The target was an antibiotic biosynthesis monooxygenase from Rhodobacterales.

Its sequence: MYARITPYKMKPGSKDAAMKIMDKLKDQIMALPGQHSFLNVLDDKAGSGYVVSTTELSETSPETAEKIKGLWANFASYIEGQPQAHSFEVLADWKR

The starting antibody Fv, numbered sequentially along each chain: VH: EVKLVESGGGLVQPGGSLRLACATSGFTFSDYQMSWVRQPPGKALEWLGFIRSKVFGETTEYSASVKGRFTISRDNSQSSLYLQMNTLRAEDSATYYCARSMEGKLDNIAYWGQGTLVTVSA VL: DIVMTQSPSSLAVSAGEKVTMNCKSSQSLRKRYRVLNKLAWYQQKPGQSPKLLIYWADERASGVPDRFTGSGSGTDFALTISSVQAEDLAVYYCKQSLSGFTFGGGTKLEIK

This is the structural model for those sequences.
Amino acid sequence: MYARITPYKMKPGSKDAAMKIMDKLKDQIMALPGQHSFLNVLDDKAGSGYVVSTTELSETSPETAEKIKGLWANFASYIEGQPQAHSFEVLADWKR
Amino acid sequence: EVKLVESGGGLVQPGGSLRLACATSGFTFSDYQMSWVRQPPGKALEWLGFIRSKVFGETTEYSASVKGRFTISRDNSQSSLYLQMNTLRAEDSATYYCARSMEGKLDNIAYWGQGTLVTVSA
Amino acid sequence: DIVMTQSPSSLAVSAGEKVTMNCKSSQSLRKRYRVLNKLAWYQQKPGQSPKLLIYWADERASGVPDRFTGSGSGTDFALTISSVQAEDLAVYYCKQSLSGFTFGGGTKLEIK
């Protein structure tokens, strides 16, 4: 199990619009190859957020990377810059 | 061009069985969630169940009205959807539609076949 | 199970009139902490298969005229046709997609 963690910065006043777009993309996000879970967190006061996506695949294919880039493009008006993902090995994933 | 063509409808006695098929073309069948929906003559639409796409494990969900009697299956190599109907009753008489979701929007049925008529009568 | 109730069951109007039909669900079609309402509207003209008009309560499907507007949230939804045309003669169904799918009983629109 691996995780892609993407820090992002939300523009002021953009939370509600971004959440609506995120809800519209749920099925596409969960259909990504190997996709296991998706968590998006935001400190609204600071505008700082993270997307944590877990996957069974150790590598992201060029095709999947292009799909992910296209998904982020839907948020271009609501986030600052171009978010960059970082890859991690999951050492523990406990749920109640 | 997205095409959905139902077949296998006809006259059947109560307690009988019938298998419907839906031949599809114009899209990558394995990528899409598929539904069966019926409509008795002059009555409302009734969703029967769906089968998920390949990436979601091809699992099924059914309405309470047909659960245990009807089985949805798919053959991705033949781009075909099936409905096996067992223990048929008069209230199962309807036009049966094959239906496909929107791309990437599983909760929205966007494409419908023309339907096949099933009549359950003694 | 989610029950979908449509009203009125039928109505007749003159061309050019504005009509509003309603759909009520037995429970909210928007989950807590979510934004989208899981409601769609379908049009079925006589002798034809259903056609998707509106999804997510207010999103117009491709090719659907601007005179069709979806509104509402939670448990109460409406479809409005701002200036009814002769070709709008149909039965209109709402559908929930929060837990399985459920269609309402339909609203039949006739043109005088």

Every structure and outcome here was computed, so the verdicts reflect predicted interfaces and not measured affinities.

## Mutant 1

We begin with heavy F56D in CDR-H2 and heavy L106A in CDR-H3, a pair that was predicted to be strongly deleterious. In the starting design, heavy Phe56 lay against target Met30 and Ala31, while heavy Leu106 touched target Asp27 and made a backbone hydrogen bond to it. The mutant could not be placed reliably on the target. Putting a carboxylate against a nonpolar patch was a plausible cause, although the shorter side chain at heavy 106 may also have mattered.

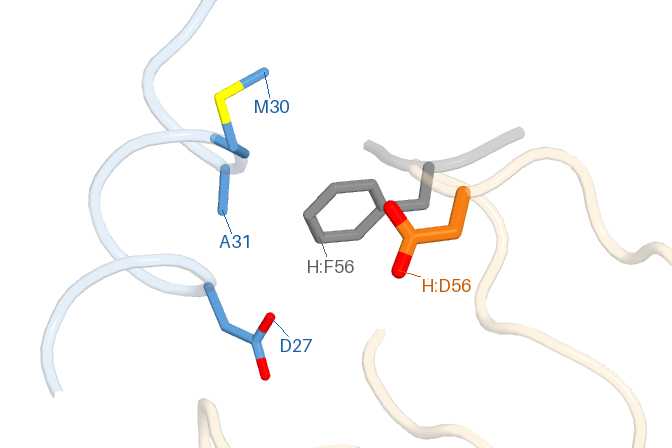
Heavy F56D is shown with the old side chain in gray, the new one in orange, and target Asp27, Met30 and Ala31 in blue. Only one of the repeated predictions is pictured each time, with dashes for its possible hydrogen bonds; the description keeps to bonds found in a majority of the models.

## Mutant 2

Next came heavy G104Y in CDR-H3 and light Y33D in CDR-L1, and the prediction was neutral. Heavy Gly104 had only grazed target Asp27 and Gln28, whereas the tyrosine rested on both and reached target Ala31. Light Tyr33 had brushed target Met19, and the aspartate found no lasting partner. A gain and a loss may have cancelled, or neither may have mattered much. The starting design stayed in place.

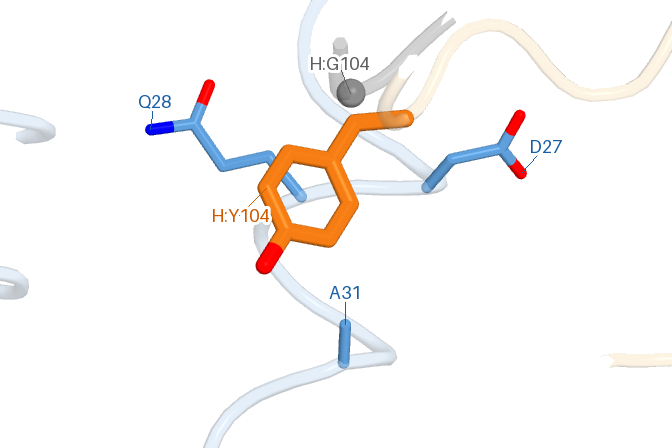
Heavy G104Y appears beside target Asp27, Gln28 and Ala31.

## Mutant 3

Heavy L106P, together with light E59D in CDR-L2, was also predicted to be neutral. Proline, which has no backbone amide hydrogen, still sat against target Asp27 but lost the hydrogen bond to it. Light Asp59, one methylene shorter than the glutamate, preserved the salt bridge with target Lys24. Neither mutation was kept from this mutant.

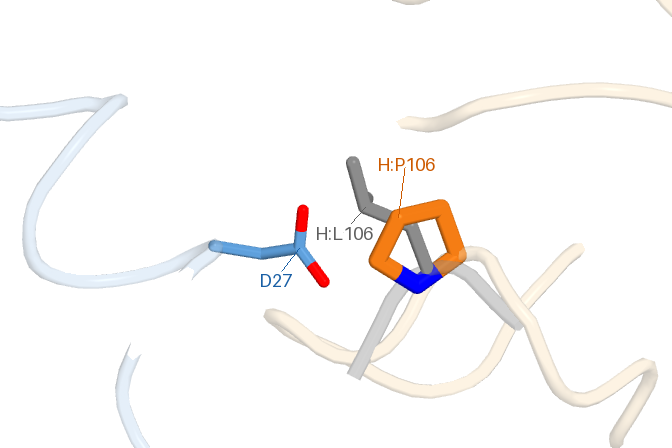
Heavy L106P is drawn next to target Asp27.

## Mutant 4

For heavy V55F in CDR-H2 with heavy K105R in CDR-H3, the predicted effect was strongly deleterious. Heavy Val55 had rested on target Ala31, and heavy Lys105 had hardly reached target Asp27. No trustworthy complex emerged afterwards. Since arginine kept the charge at a peripheral position, the bulky ring at heavy 55 was the likelier suspect, but the two were not separated.

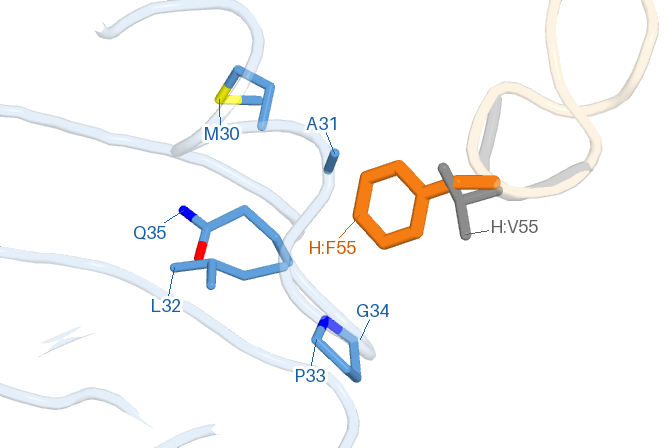
Heavy V55F is overlaid on the earlier design's pose, near the target stretch from Met30 to Gln35.

## Mutant 5

Two neighbours in CDR-L1 then changed together, light V35N and L36R, and the result was predicted to be highly deleterious. Light Val35 had leaned on target Lys20, and light Leu36 had lain across target Lys20, Asp23 and Lys24. Both had made backbone hydrogen bonds to target Asp23. The mutant had no convincing binding mode. Remember that a lysine has a long hydrocarbon stem below its charge. Leucine can use those stems as a nonpolar surface, whereas arginine may have brought unwelcome bulk and positive charge between them.

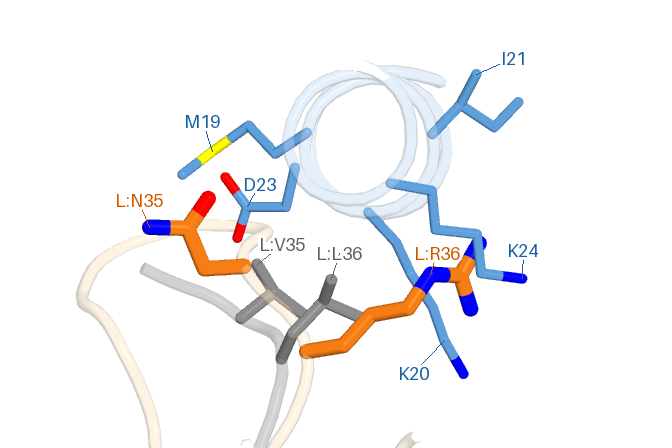
Light V35N and L36R are laid onto the earlier pose, with target Met19, Lys20, Ile21, Asp23 and Lys24.

## Mutant 6

Light L36I with light E59S was predicted to be strongly deleterious. Light Leu36 and Glu59 had both engaged target Lys24, one by packing and the other through a salt bridge, and the mutant's position on the target was uncertain. Serine cannot supply the charge, and isoleucine branches closer to the backbone than leucine does. Either difference could have disturbed the fit around that lysine.

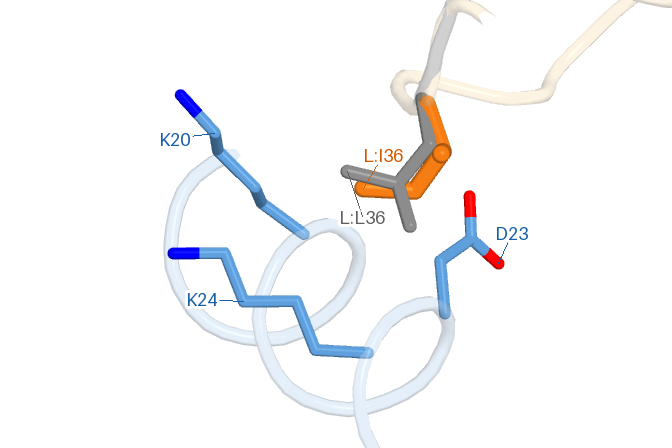
Light L36I is superimposed on the earlier pose beside target Lys20, Asp23 and Lys24.

## Mutant 7

The combination of heavy L106N and light E59D was predicted to be beneficial, and it became the best design so far. Heavy Asn106 kept both the packing and the backbone hydrogen bond with target Asp27, and light Asp59 still paired with target Lys24.

The contacts were therefore unchanged and did not explain the gain, though a polar amide may suit the surroundings of an aspartate. Mutant 3 had carried the same light mutation, so we can say that asparagine was favored over proline at heavy 106.

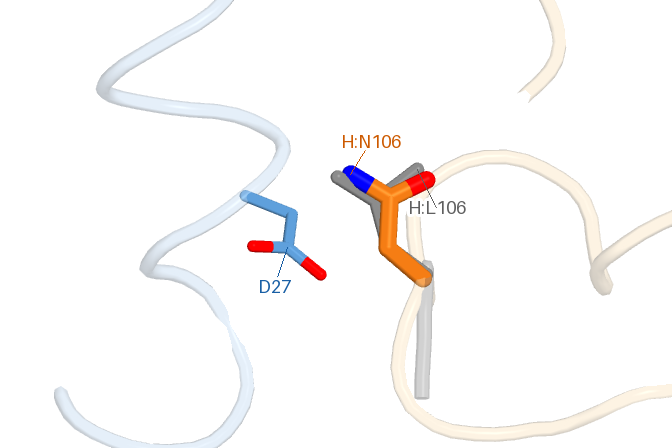
Heavy L106N is shown alongside target Asp27.

## Mutant 8

On that new background, heavy G104R and light L36F were predicted to be severely deleterious. Heavy Gly104 had sat at the fringe of target Asp27 and Gln28, while light Leu36 lay against target Asp23 and Lys24. With both enlarged, no dependable arrangement was found. A large residue at heavy 104 had been tolerated in mutant 2, which cast more suspicion on the phenylalanine without clearing the arginine.

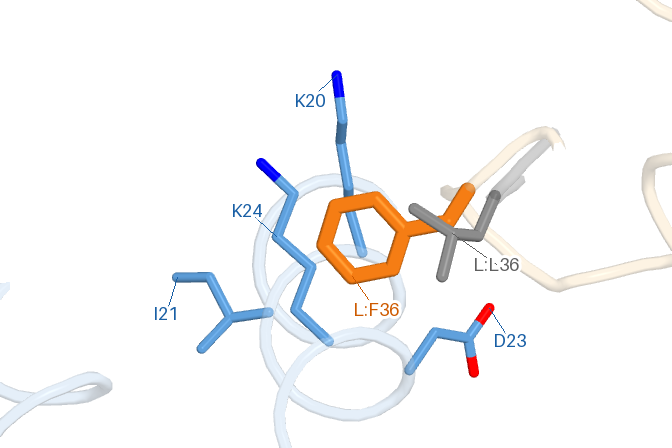
Light L36F is placed on the earlier pose among target Lys20, Ile21, Asp23 and Lys24.

## Mutant 9

Then came heavy K105Q and light Y33N, which were predicted to be beneficial and joined the best design so far. Heavy Gln105 only skimmed target Asp27, as the lysine had, and light Asn33 was as marginal to target Met19 as the tyrosine had been. Those faint contacts offered no explanation, and neither mutation could take the credit alone.

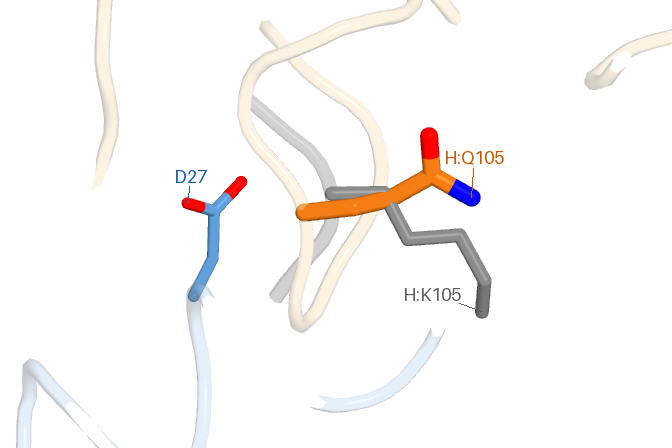
Heavy K105Q is seen with target Asp27.

## Mutant 10

With heavy G104N and light L36G, the prediction was strongly deleterious. Light Gly36 made a backbone hydrogen bond to target Asp23, but the leucine's packing across target Lys20, Asp23 and Lys24 was gone. Other contacts appeared: heavy Asn104 met target Gln28, heavy Gln105 hydrogen-bonded to the backbone of target Lys24, and light Trp56 reached target Asp23. Notice that these did not rescue the mutant. A reasonable reading was that they could not replace a well-fitted leucine.

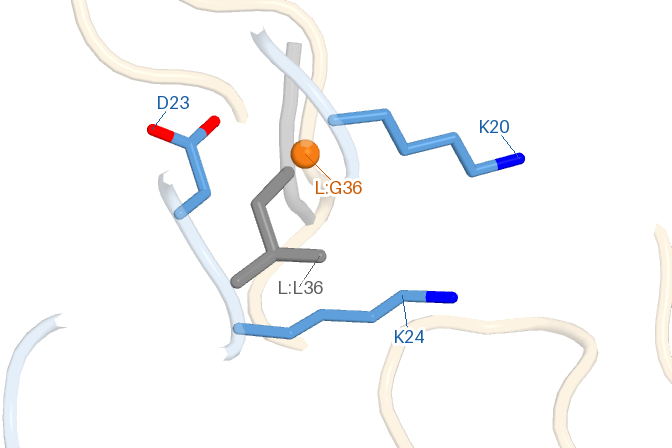
Light L36G is shown facing target Lys20, Asp23 and Lys24.

## Mutant 11

Light L36F, this time with light D58I in CDR-L2, was predicted to be highly deleterious. In the best design so far, light Asp58 formed a salt bridge with target Lys20, one of the lysines that light Leu36 lay against. The mutant could not be positioned with any certainty. Both mutants carrying light Phe36 had now behaved this way, suggesting that the ring fitted poorly, although losing the acid could have contributed here.

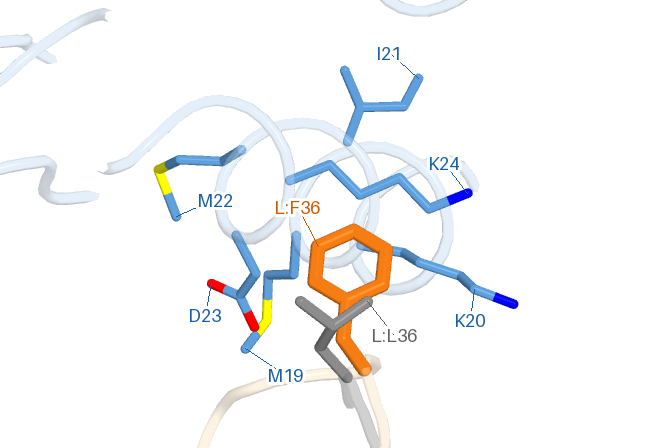
Light L36F is overlaid on the earlier pose along target residues Met19 to Lys24.

## Mutant 12

Pairing light R34E with light L36I, both in CDR-L1, gave a strongly deleterious prediction. Light Arg34 had formed a salt bridge with target Asp23. In the mutant the antibody sat differently, with light Glu34 against target Asn74 and light Ile36 against target Ile21 and Lys24. Reversing the charge would turn attraction into repulsion at the old site and might have driven the shift, but the isoleucine remained a suspect too.

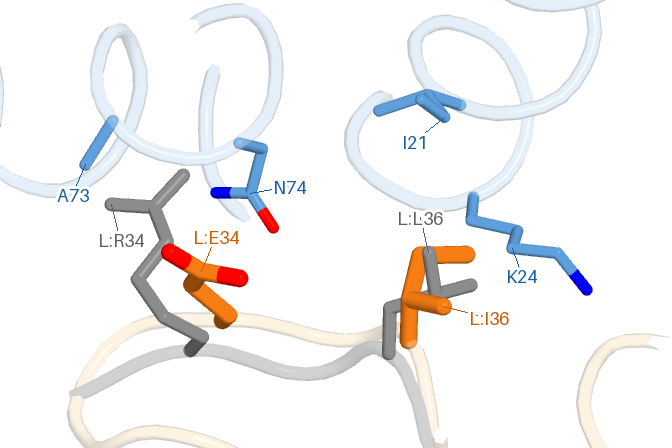
Light R34E and L36I are shown with the old binder laid onto the new pose, near target Ile21, Lys24, Ala73 and Asn74.

## Mutant 13

Heavy V55I and heavy Q105I were predicted to be deleterious, though less so than the preceding pair. Locally, little changed: heavy Ile55 still rested on target Ala31, and heavy Ile105 scarcely reached target Asp27. Farther away, light Val35 lost its contact with target Met19, and light Asp58 lost its salbridge partner, target Lys20. Extra bulk at heavy 55 may have nudged the whole antibody, but that was only one possibility.

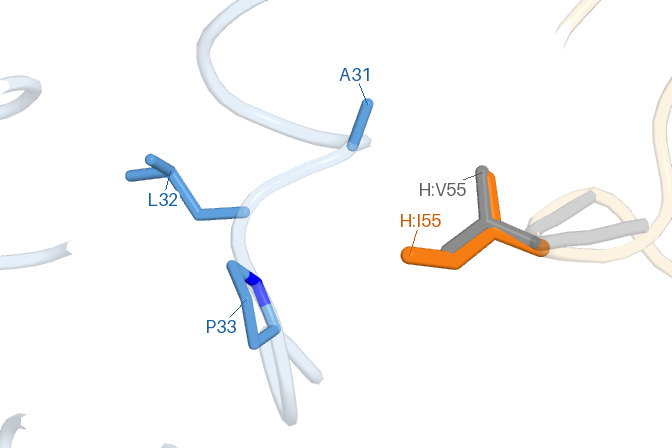
Heavy V55I appears near target Ala31, Leu32 and Pro33.

## Mutant 14

Heavy V55A with light V35T was predicted to be beneficial, and both were carried into the best design so far. Heavy Ala55 still touched target Ala31 despite its smaller size. Light Thr35 kept the valine's contacts with target Met19 and Lys20, and it added packing on target Asp23, with hydrogen bonds from both its backbone and its side chain.

Threonine has nearly the shape of valine but offers a hydroxyl to the carboxylate, which made it an attractive explanation, although the alanine may have helped. The salt bridge from light Asp58 to target Lys20 disappeared here as well, so it was apparently dispensable.

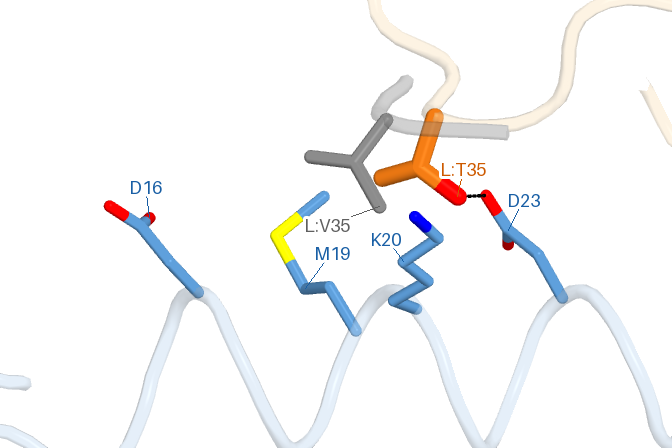
Light V35T is drawn with target Asp16, Met19, Lys20 and Asp23.

## Mutant 15

Light R34K and light D59E came next, with a predicted effect that was strongly deleterious. Light Lys34 hardly reached target Asp23, so the arginine's salt bridge was lost, and light Thr35 stopped packing on the same aspartate. Light Glu59 maintained the bridge to target Lys24. The contacts thus pointed to light 34, where the reach and broad guanidinium group of arginine seemed to matter beyond its charge.

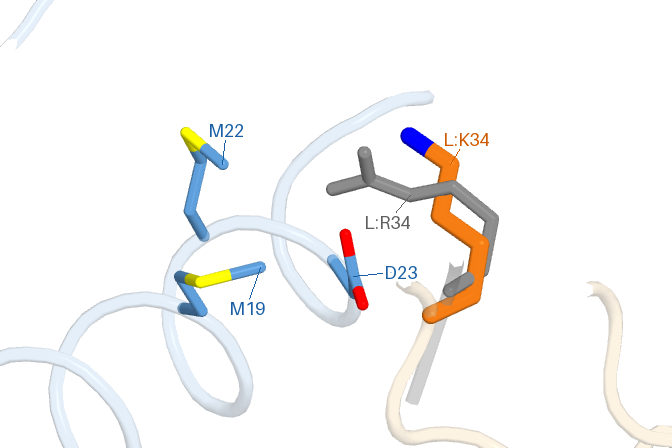
Light R34K is shown beside target Met19, Met22 and Asp23.

## Mutant 16

Heavy A55F combined with light R34Y was predicted to be severely deleterious. Heavy Phe55 stayed on target Ala31. Light Tyr34 lay against target Asp23 and hydrogen-bonded to its backbone, but offered no salt bridge. Around it, light Thr35 lost its packing on target Lys20 and Asp23, light Leu36 lost target Lys20, and light Lys31 came close to the like charge of target Lys26. Either new ring could have unsettled CDR-L1.

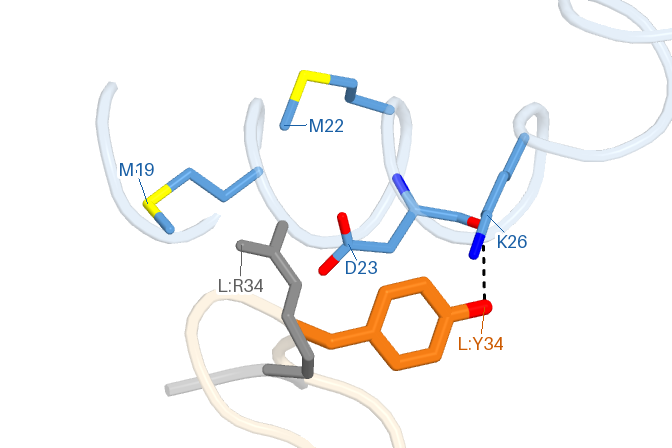
Light R34Y appears with target Met19, Met22, Asp23 and Lys26.

## Mutant 17

For heavy N106Y and light T35D, the prediction was highly deleterious. Heavy Asn106 had been hydrogen-bonded to target Asp27, and light Thr35 to target Asp23. The mutant gave no reliable complex to inspect. An aspartate at light 35 would have faced another carboxylate, so repulsion was plausible, and the tyrosine may also have crowded CDR-H3.

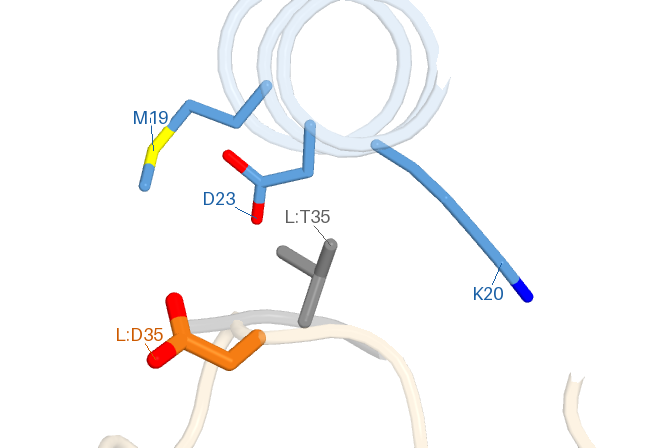
Light T35D is laid onto the earlier pose next to target Met19, Lys20 and Asp23.

## Mutant 18

Heavy G104T, with light W56H in CDR-L2, was predicted to be strongly deleterious. Light Trp56 had lain against target Lys24, and heavy Gly104 had only brushed target Asp27 and Gln28. Where the mutant would sit was unclear. Histidine offers a lysine much less aromatic surface than tryptophan does, though replacing a flexible glycine could also have altered the heavy loop.

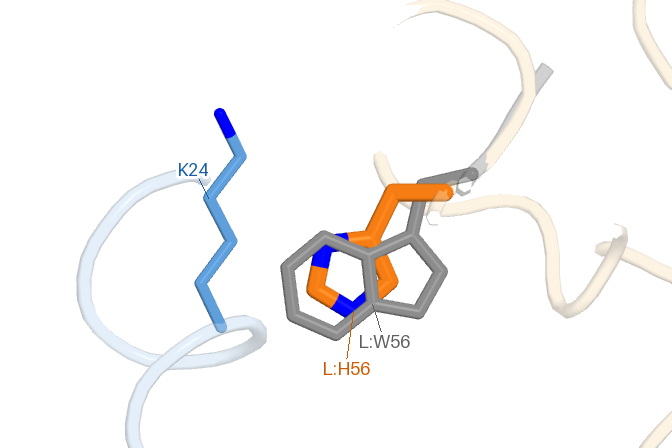
Light W56H is shown with target Lys24.

## What the predictions favored

The overall best was mutant 14, which was predicted to be far better than the start. It carried heavy V55A, K105Q and L106N, and light Y33N, V35T and E59D.

Its sequence: VH: EVKLVESGGGLVQPGGSLRLACATSGFTFSDYQMSWVRQPPGKALEWLGFIRSKAFGETTEYSASVKGRFTISRDNSQSSLYLQMNTLRAEDSATYYCARSMEGQNDNIAYWGQGTLVTVSA VL: DIVMTQSPSSLAVSAGEKVTMNCKSSQSLRKRNRTLNKLAWYQQKPGQSPKLLIYWADDRASGVPDRFTGSGSGTDFALTISSVQAEDLAVYYCKQSLSGFTFGGGTKLEIK

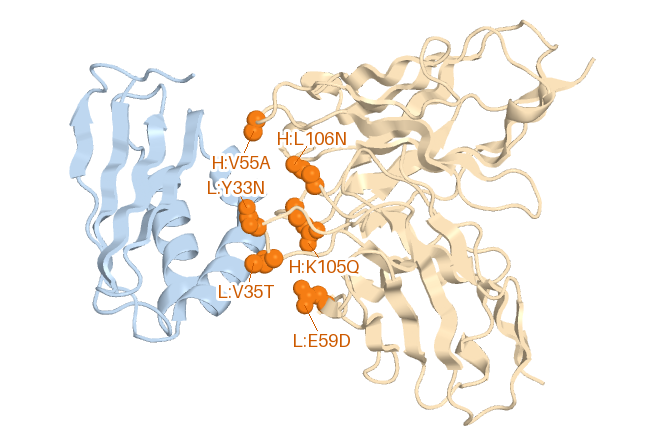
The whole final complex is shown with the target in pale blue, the binder in pale orange, and the side chains that differ from the start as orange spheres.

So what did this target want? Its confidently modelled site was a helical surface running from Met19 to Ala31. Mutations always came in pairs, so the preferences at single positions were inferences.

On the light chain, the predictions favored close complementarity to target Lys20, Asp23 and Lys24. That meant arginine at 34 and threonine at 35 for the aspartate, leucine at 36 across the lysine stems, and tryptophan at 56 with an acid at 59 for target Lys24. On the heavy chain, they favored a small nonpolar residue at 55 and phenylalanine at 56 over the patch formed by target Met30 and Ala31, with asparagine at 106 against target Asp27. Neutral amides suited the fringe positions, heavy 105 and light 33. Heavy Asp107 remained near the like charge of target Asp27 and was never varied.

The predictions argued against bulk at heavy 55, an acid at heavy 56 or light 35, and replacing light Arg34, Leu36 or Trp56. Even lysine for arginine at light 34 and isoleucine for leucine at light 36 appeared only in strongly deleterious mutants, so at the centre of this interface the predictions favored matching shape and reach as well as chemical class.